The site on this bacterial type II toxin-antitoxin system RelE/ParE family toxin poses a mixed chemical problem. A helix and nearby strands expose nonpolar side chains among arginines and acidic residues, so a binder must cover greasy surface without leaving charges or backbone groups buried and unpaired. The binder here is a nanobody (VHH). All structures and binding outcomes are computed, and none is measured.

Target sequence: MQRTARRKMIHIDSAKNLEDLKTPPGNRLHQLTDDRAGQHSISINMKYRICFHWNNGSVENVEIVDYH

Starting nanobody: EVQLVESGGGLVQAGGSLRLSCAASGFTASILGTYWYRQAPGKEREWVAAIRFTGRTYYADSVKGRFTISRDNSKNTVYLQMNSLKPEDTAVYYCNVFTEKSDDDLRHYWGQGTQVTVSS

Predicted complex (target, then binder):
């Protein structure tokens, strides 16, 4: 069984459009505001999420963020 | 002990080339991606290029067509081939790896950086 972050990175790299990342619903895909405006987020688990920029049909820069 | 060591920086004339290396050692966790960043004096660190464990590569618009990121898995080393260098590329270049040891242990590691200076 692949680790959760590894599986999500595969999905990010294979996505053809941003809406592909709405599935599964546990991703909780949403656009960020304020100090992270222009970024999007998907959930890894209760502890971590992936914040990223969506540019020109792909995810370019990612950051793992701890909910702590 | 986990270490990232950048090398290959130096002084080069505009139009020249350099090849940076980011050698990873001591990692027991899976490396999910390697990223190059750079920071010029008085400026914020900016992302330059990425290679994911899938082999997919990504580049900032400012370096597309001039820089190439690649990976040698047998040596745990990621390279940044920088061609057609410009004075604007002058910066300290850092590599960063993203790892997953478990679902509860995700980390970014940073190297110490290597200086690239492009003279006109």
């Amino acid at each position: 069984m692949q680790r959760t972050a590894r599986r999500k990175m595969i999905h990010i790299d294979s996505a053809k459009n941003l809406e592909d990342l709405k599935t599964p619903p546990g991703n909780r895909l949403h656009q960020l505001t304020d100090d992270r405006a222009g970024q999007h987020s998907i959930s890894i688990n209760m502890k971590y999420r992936i914040c990223f920029h969506w540019n020109n049909g792909s995810v370019e820069n990612v950051e793992i963020v701890d909910y702590h | 002990e986990v270490q990232l060591v950048e090398s290959g920086g130096g002084l080069v004339q505009a139009g020249g080339s350099l090849r940076l290396s980011c050698a990873a050692s001591g990692f027991t966790a899976s490396i999910l991606g390697t990223y190059w960043y750079r920071q010029a004096p008085g400026k914020e660190r900016e992302w330059v290029a990425a290679i994911r464990f899938t082999g997919r590569t990504y580049y900032a618009d400012s370096v597309k067509g001039r820089f190439t990121i690649s990976r040698d898995n047998s040596k745990n080393t990621v390279y940044l081939q920088m061609n057609s260098l410009k004075p604007e590329d002058t910066a300290v270049y850092y590599c960063n790896v993203f790892t997953e040891k478990s679902d509860d242990d995700l980390r970014h590691y940073w190297g110490q950086g290597t200086q690239v200076t492009v003279s006109s």

Numbering is sequential along each chain and follows no antibody scheme. Every replacement is made in the nanobody and compared with the parent sequence, the best design up to that point.

## Design 1: D103E+D105G

Predicted binding, given D103E+D105G, drops sharply. In the parent, CDR3 Asp103 hydrogen-bonds to target Thr4 and Asn45, while Asp105 only grazes target Tyr48. The variant has no reliable modelled pose, so neither replacement can be singled out.

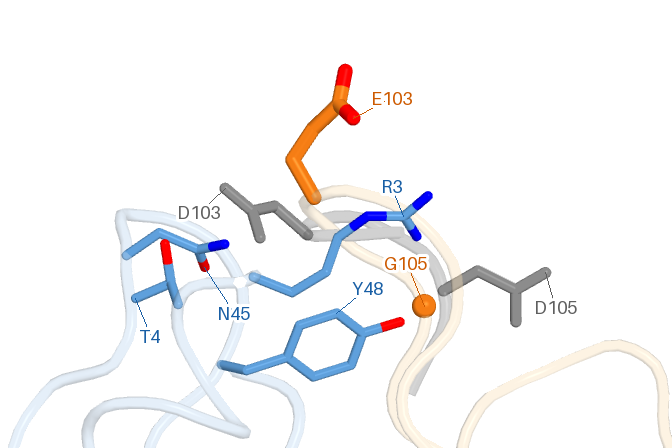
D103E+D105G laid onto the parent pose near target Arg3, Thr4, Asn45 and Tyr48, with old side chains gray, new ones orange and target residues blue. Only one of the repeated predictions is pictured each time, with dashes for its possible hydrogen bonds; the description keeps to bonds found in a majority of the models.

## Design 2: H108L

With H108L, predicted affinity improves over the parent. CDR3 His108 lies against target Ile64 and hydrogen-bonds to its backbone. Leu108 gives up that bond, but packs against both Ile64 and Tyr48 and makes a backbone hydrogen bond to Tyr48. Framework Trp47 also gains a bond to the backbone of target Val62. A compact nonpolar side chain appears to suit this patch, and H108L enters the parent sequence.

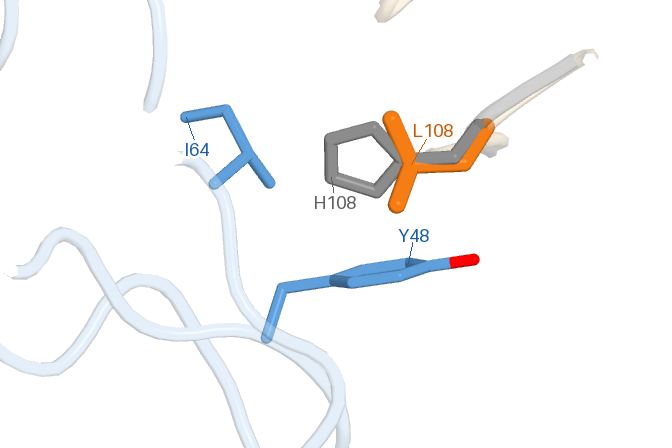
H108L beside target Tyr48 and Ile64, with the old binder laid onto the new pose.

## Design 3: R107P+L108I

Introducing R107P+L108I is predicted to lower binding greatly. Arg107 has little contact with the target, but its neighbour Leu108 bonds through its backbone to target Tyr48. No credible pose emerges for the variant. Proline and a β-branched residue both restrict the main chain, so either could disturb this part of CDR3.

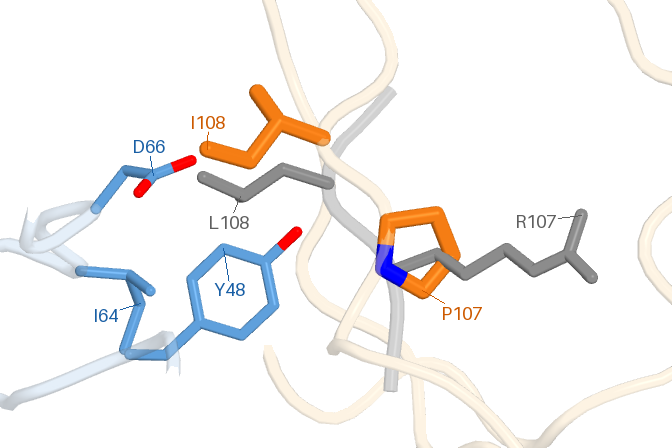
R107P+L108I laid onto the parent pose near target Tyr48, Ile64 and Asp66.

## Design 4: K101I+L108I

Modelled binding, given K101I+L108I, falls. CDR3 position 101 merely brushes target Arg3 with either side chain. Ile108 still meets target Ile64 but loses the packing and backbone bond to Tyr48. This points to the shape of residue 108, although the paired replacement prevents a firm assignment.

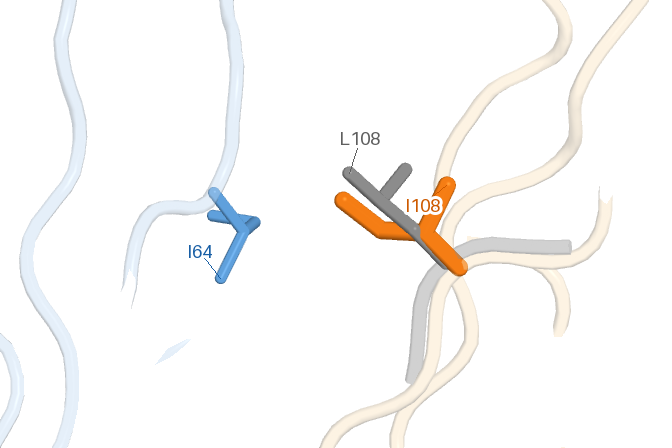
L108I beside target Ile64, with the old binder laid onto the new pose.

## Design 5: F98M

With F98M, computed affinity is diminished. CDR3 Phe98 spans target Met9, Ile44, Tyr48 and Ile64, a nonpolar cluster that joins the helix to the strands. Met98 touches only Glu63 and Ile64. A flexible chain seems a poor substitute for the broad aromatic ring.

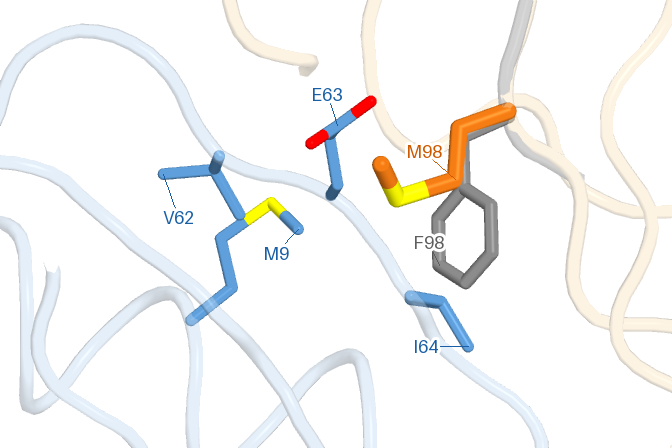
F98M near target Met9, Val62, Glu63 and Ile64, with the old binder laid onto the new pose.

## Design 6: R52W+D103E

Introducing R52W+D103E is expected to raise binding. CDR2 Arg52 rests on target Met9 and forms a salt bridge with Asp13. Trp52 trades that bridge for wider nonpolar contact with target Met9, Ile12, Ile50 and Val62. Glu103 keeps the hydrogen bonds to target Thr4 but loses contact with Gln2 and Arg3. Elsewhere, binder Tyr58 loses its bond to target Asp13.

The indole is the likelier source of the gain, but it is not tested alone. Glu103 is evidently tolerated in this background, which casts some suspicion on D105G in design 1. Both R52W and D103E are carried forward.

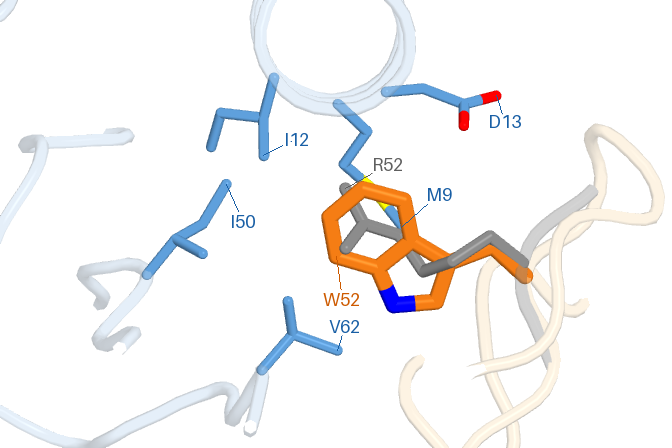
R52W among target Met9, Ile12, Asp13, Ile50 and Val62.

## Design 7: F53A

Predicted binding, given F53A, falls steeply. CDR2 Phe53 lies along the target helix over Arg6, Met9 and Ile10, whereas Ala53 scarcely reaches Arg6. Neighbouring Thr54 also loses its hydrogen bond to target Asp13. The ring probably both covers the helix and steadies the loop against it.

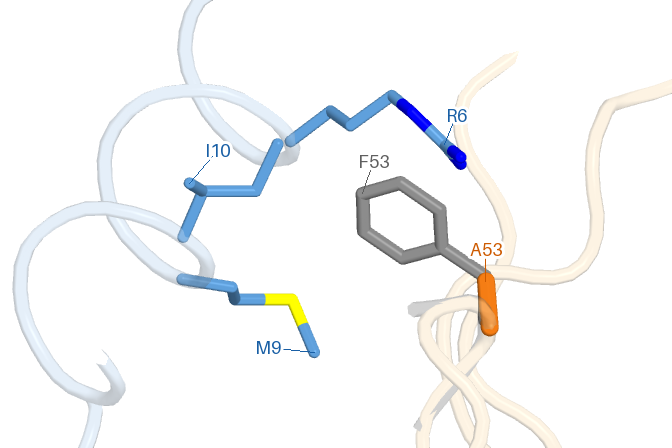
F53A beside target Arg6, Met9 and Ile10.

## Design 8: L108W

With L108W, predicted affinity is much diminished. Trp108 packs against target Ile64 and bonds to its backbone, as the original histidine does, but loses the packing and backbone bond that Leu108 makes with target Tyr48. The indole may be too bulky to sit as leucine does.

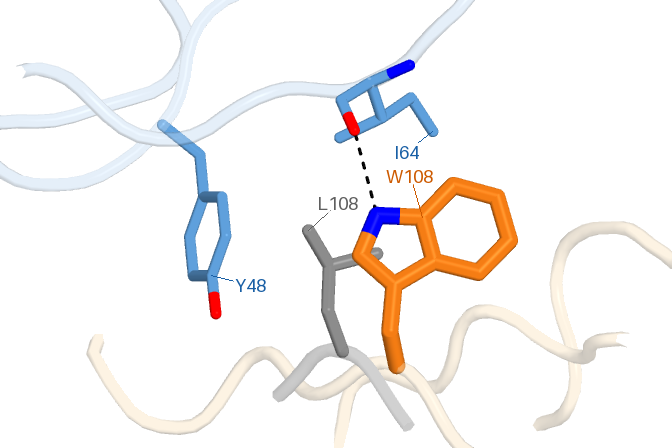
L108W beside target Tyr48 and Ile64.

## Design 9: L108R

Introducing L108R is predicted to weaken binding severely. Arg108 still packs against target Tyr48 and Ile64, and adds a bond to the Ile64 backbone and a salt bridge with target Asp66. However, the backbone bond to Tyr48 disappears, as do the salt bridges from binder Glu100 to target Arg3 and Arg6. The new ion pair apparently cannot repay these losses along CDR3.

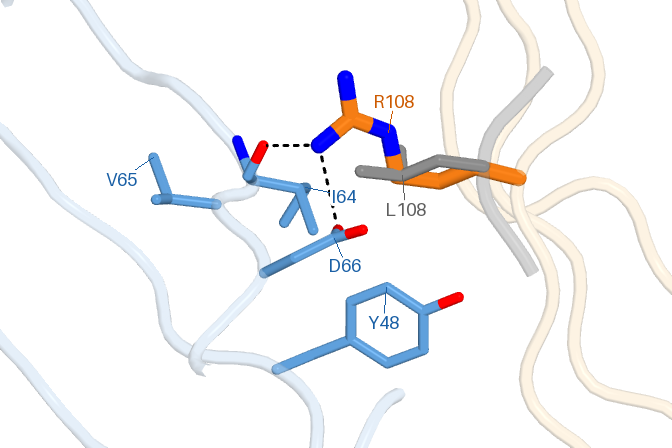
L108R near target Tyr48, Ile64, Val65 and Asp66.

## Design 10: Y58L

Computed binding, given Y58L, drops. CDR2 Tyr58 and its replacement both pack against target Val59 and Val62, so the direct contacts do not explain the result. Nearby Trp52 loses contact with target Ile50, which may contribute.

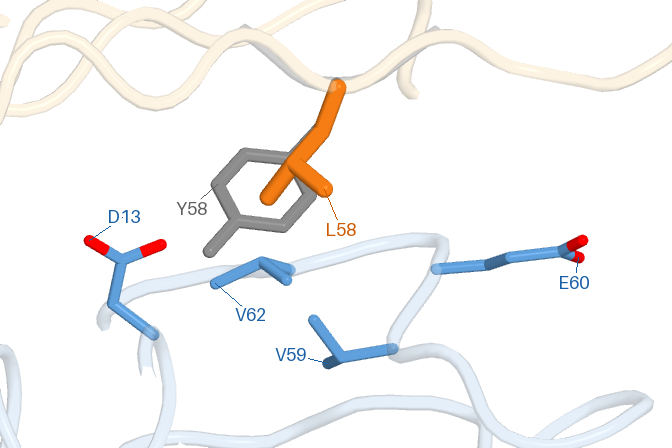
Y58L near target Asp13, Val59, Glu60 and Val62.

## Design 11: Y58R

With Y58R, modelled affinity improves. Arg58 preserves the packing against target Val59 and Val62, hydrogen-bonds to the Val59 backbone and forms a salt bridge with target Asp13, while binder Arg56 gives up its own bridge to that residue. Arginine plausibly suits this boundary because its aliphatic stem covers the valines while its charged tip reaches polar partners, which leucine cannot do. Y58R joins the parent sequence.

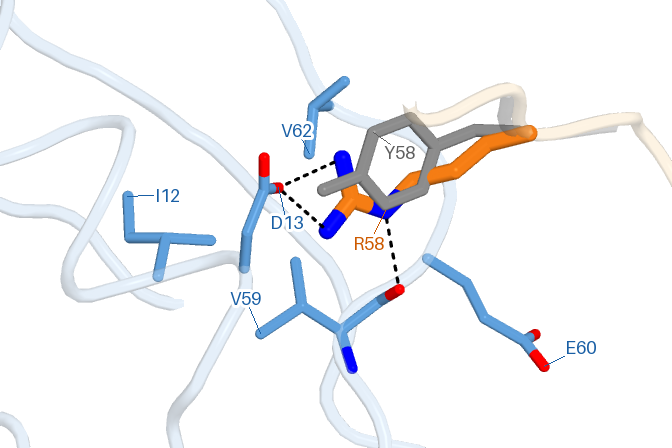
Y58R near target Ile12, Asp13, Val59, Glu60 and Val62.

## Design 12: L106V

Introducing L106V is expected to lower binding substantially. CDR3 Leu106 touches both target Ala5 and Tyr48, but the shorter valine reaches only Tyr48. Binder Glu100 and Glu103 also lose polar contacts with target Arg3. Leucine's extra length may hold the loop in place at the start of the helix.

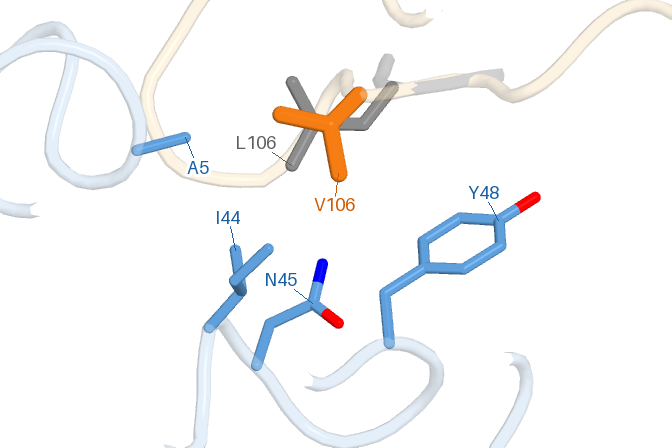
L106V near target Ala5, Ile44, Asn45 and Tyr48.

## Design 13: G33P

Predicted binding, given G33P, drops sharply. CDR1 Gly33 makes only marginal contact with target Met9, and the variant cannot be placed on the target with confidence. Contacts offer no explanation, though proline may crowd the interface or forbid a backbone shape that glycine allows.

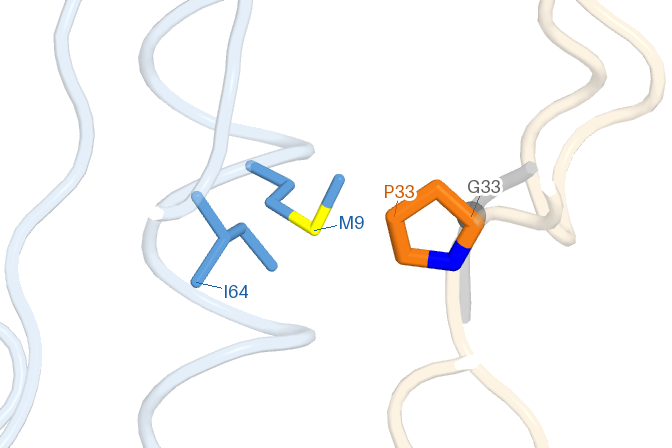
G33P laid onto the parent pose near target Met9 and Ile64.

## Design 14: L108Y

With L108Y, computed affinity is greatly diminished. Like tryptophan, Tyr108 packs against target Ile64 and bonds to its backbone but leaves Tyr48. Binder Leu106 takes up a backbone bond to Tyr48, while framework Tyr37 and Trp47 lose contacts with target Glu63 and Val62, respectively. An aromatic ring here again seems to unsettle the fit against the strands.

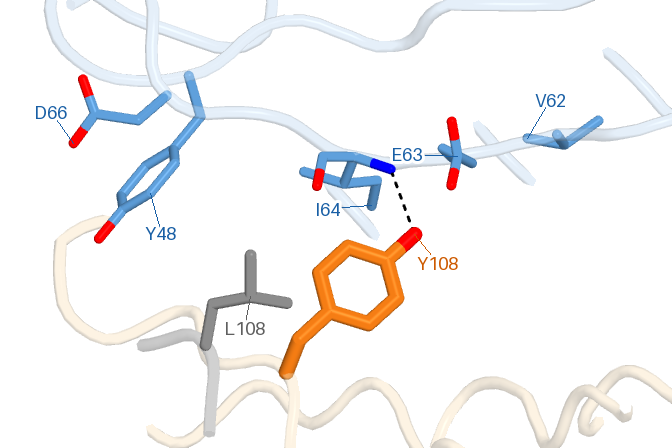
L108Y near target Tyr48, Val62, Glu63, Ile64 and Asp66.

## Design 15: Y35N+F98V

Introducing Y35N+F98V is predicted to reduce binding by a wide margin. CDR1 Tyr35 covers target Val62 and Ile64, whereas Asn35 hardly touches Val62. Val98 retains target Ile64 but loses Met9, Ile44 and Tyr48. Removing both rings probably leaves the nonpolar centre poorly filled, although their shares cannot be separated.

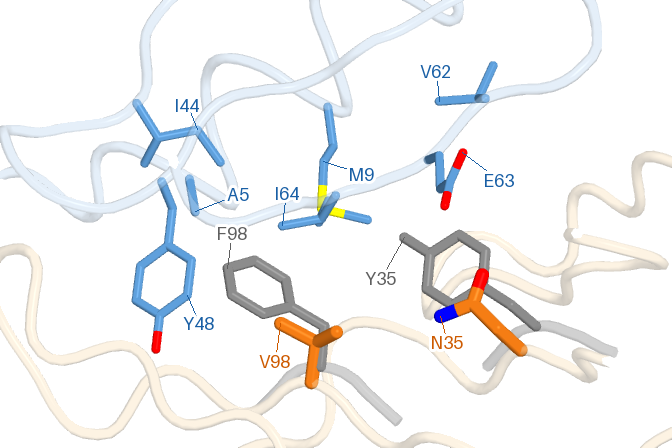
Y35N+F98V near target Ala5, Met9, Ile44, Tyr48, Val62, Glu63 and Ile64.

## Design 16: S30T

Modelled binding, given S30T, stays about level. Serine and threonine at this CDR1 position both hydrogen-bond to target Arg6, and the added methyl group appears to matter little. The parent keeps Ser30.

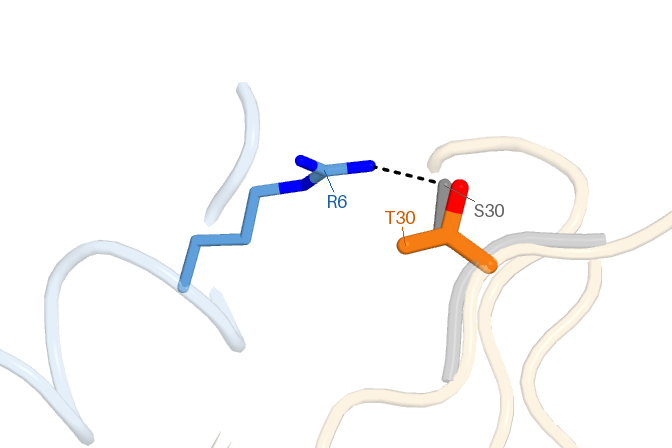
S30T beside target Arg6.

## Design 17: E100Y

With E100Y, predicted affinity is far below that of the parent. CDR3 Glu100 forms salt bridges with target Arg3 and Arg6, whereas Tyr100 merely packs against Arg6. Binder Glu103 also loses hydrogen bonds to target Arg3 and Thr4. This basic patch appears to need a countercharge that a neutral ring cannot supply.

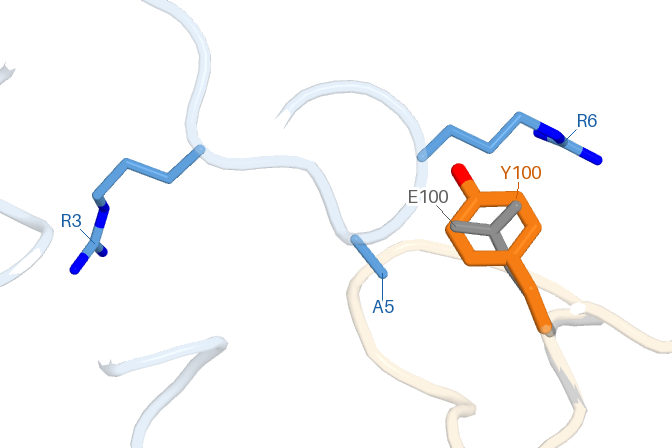
E100Y near target Arg3, Ala5 and Arg6.

## Design 18: R107K

Introducing R107K is expected to leave binding essentially intact. Either side chain only skims target Tyr48, and the positive charge is conserved. Binder Phe98 loses contact with target Met9 at no evident cost. The parent keeps Arg107.

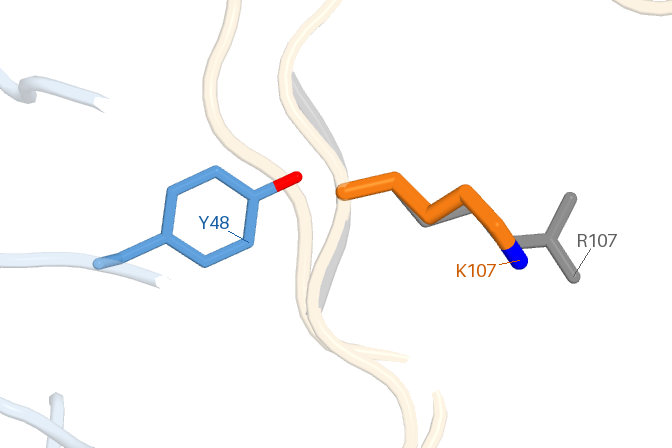
R107K beside target Tyr48.

## What the target asks of a binder

The best sequence is design 11, which carries R52W+Y58R+D103E+H108L. It has a confidently modelled interface and is predicted to bind far better than the starting nanobody.

Final nanobody: EVQLVESGGGLVQAGGSLRLSCAASGFTASILGTYWYRQAPGKEREWVAAIWFTGRTRYADSVKGRFTISRDNSKNTVYLQMNSLKPEDTAVYYCNVFTEKSEDDLRLYWGQGTQVTVSS

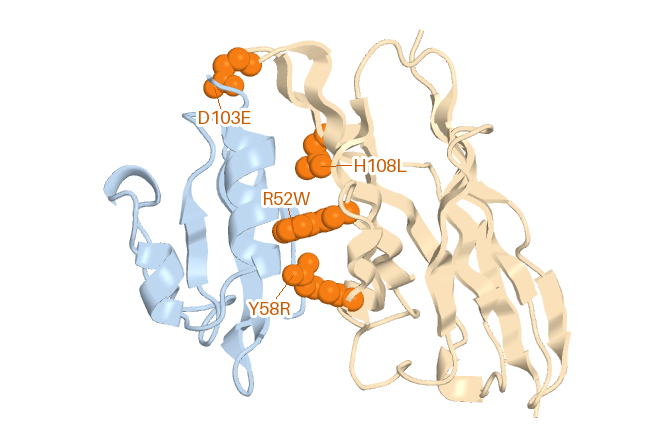
The whole final complex, with the target pale blue, the binder pale orange and side chains that differ from the start as orange spheres.

The predictions favor aromatic cover over the target's nonpolar centre. Binder Phe98 spans target Met9, Ile44, Tyr48 and Ile64, Phe53 lies along the helix, and Trp52 reaches target Met9, Ile12 and Val62. Binder Tyr35, Tyr37 and Trp47 line the target's Val62 to Ile64 stretch, although none is tested alone. Beside target Tyr48, the predictions favor leucine at binder positions 106 and 108. Of the residues tried at 108, only leucine makes the backbone hydrogen bond to Tyr48.

At the edges, they favor complementary charge: glutamate at binder position 100 for target Arg3 and Arg6, and arginine at 58 for target Asp13. Binder Glu103 and a small hydroxyl residue at 30 supply hydrogen bonds to target Thr4 and Arg6, respectively, while position 107 accepts arginine or lysine.

The predictions disfavor smaller side chains at binder positions 53, 98 and 106, leucine at 58, tyrosine in place of the acid at 100, aromatic rings or arginine at 108, and proline at 33. Gly105, Pro107 and Ile108 appear only in paired replacements that fare worse, so they are suspect without being individually implicated.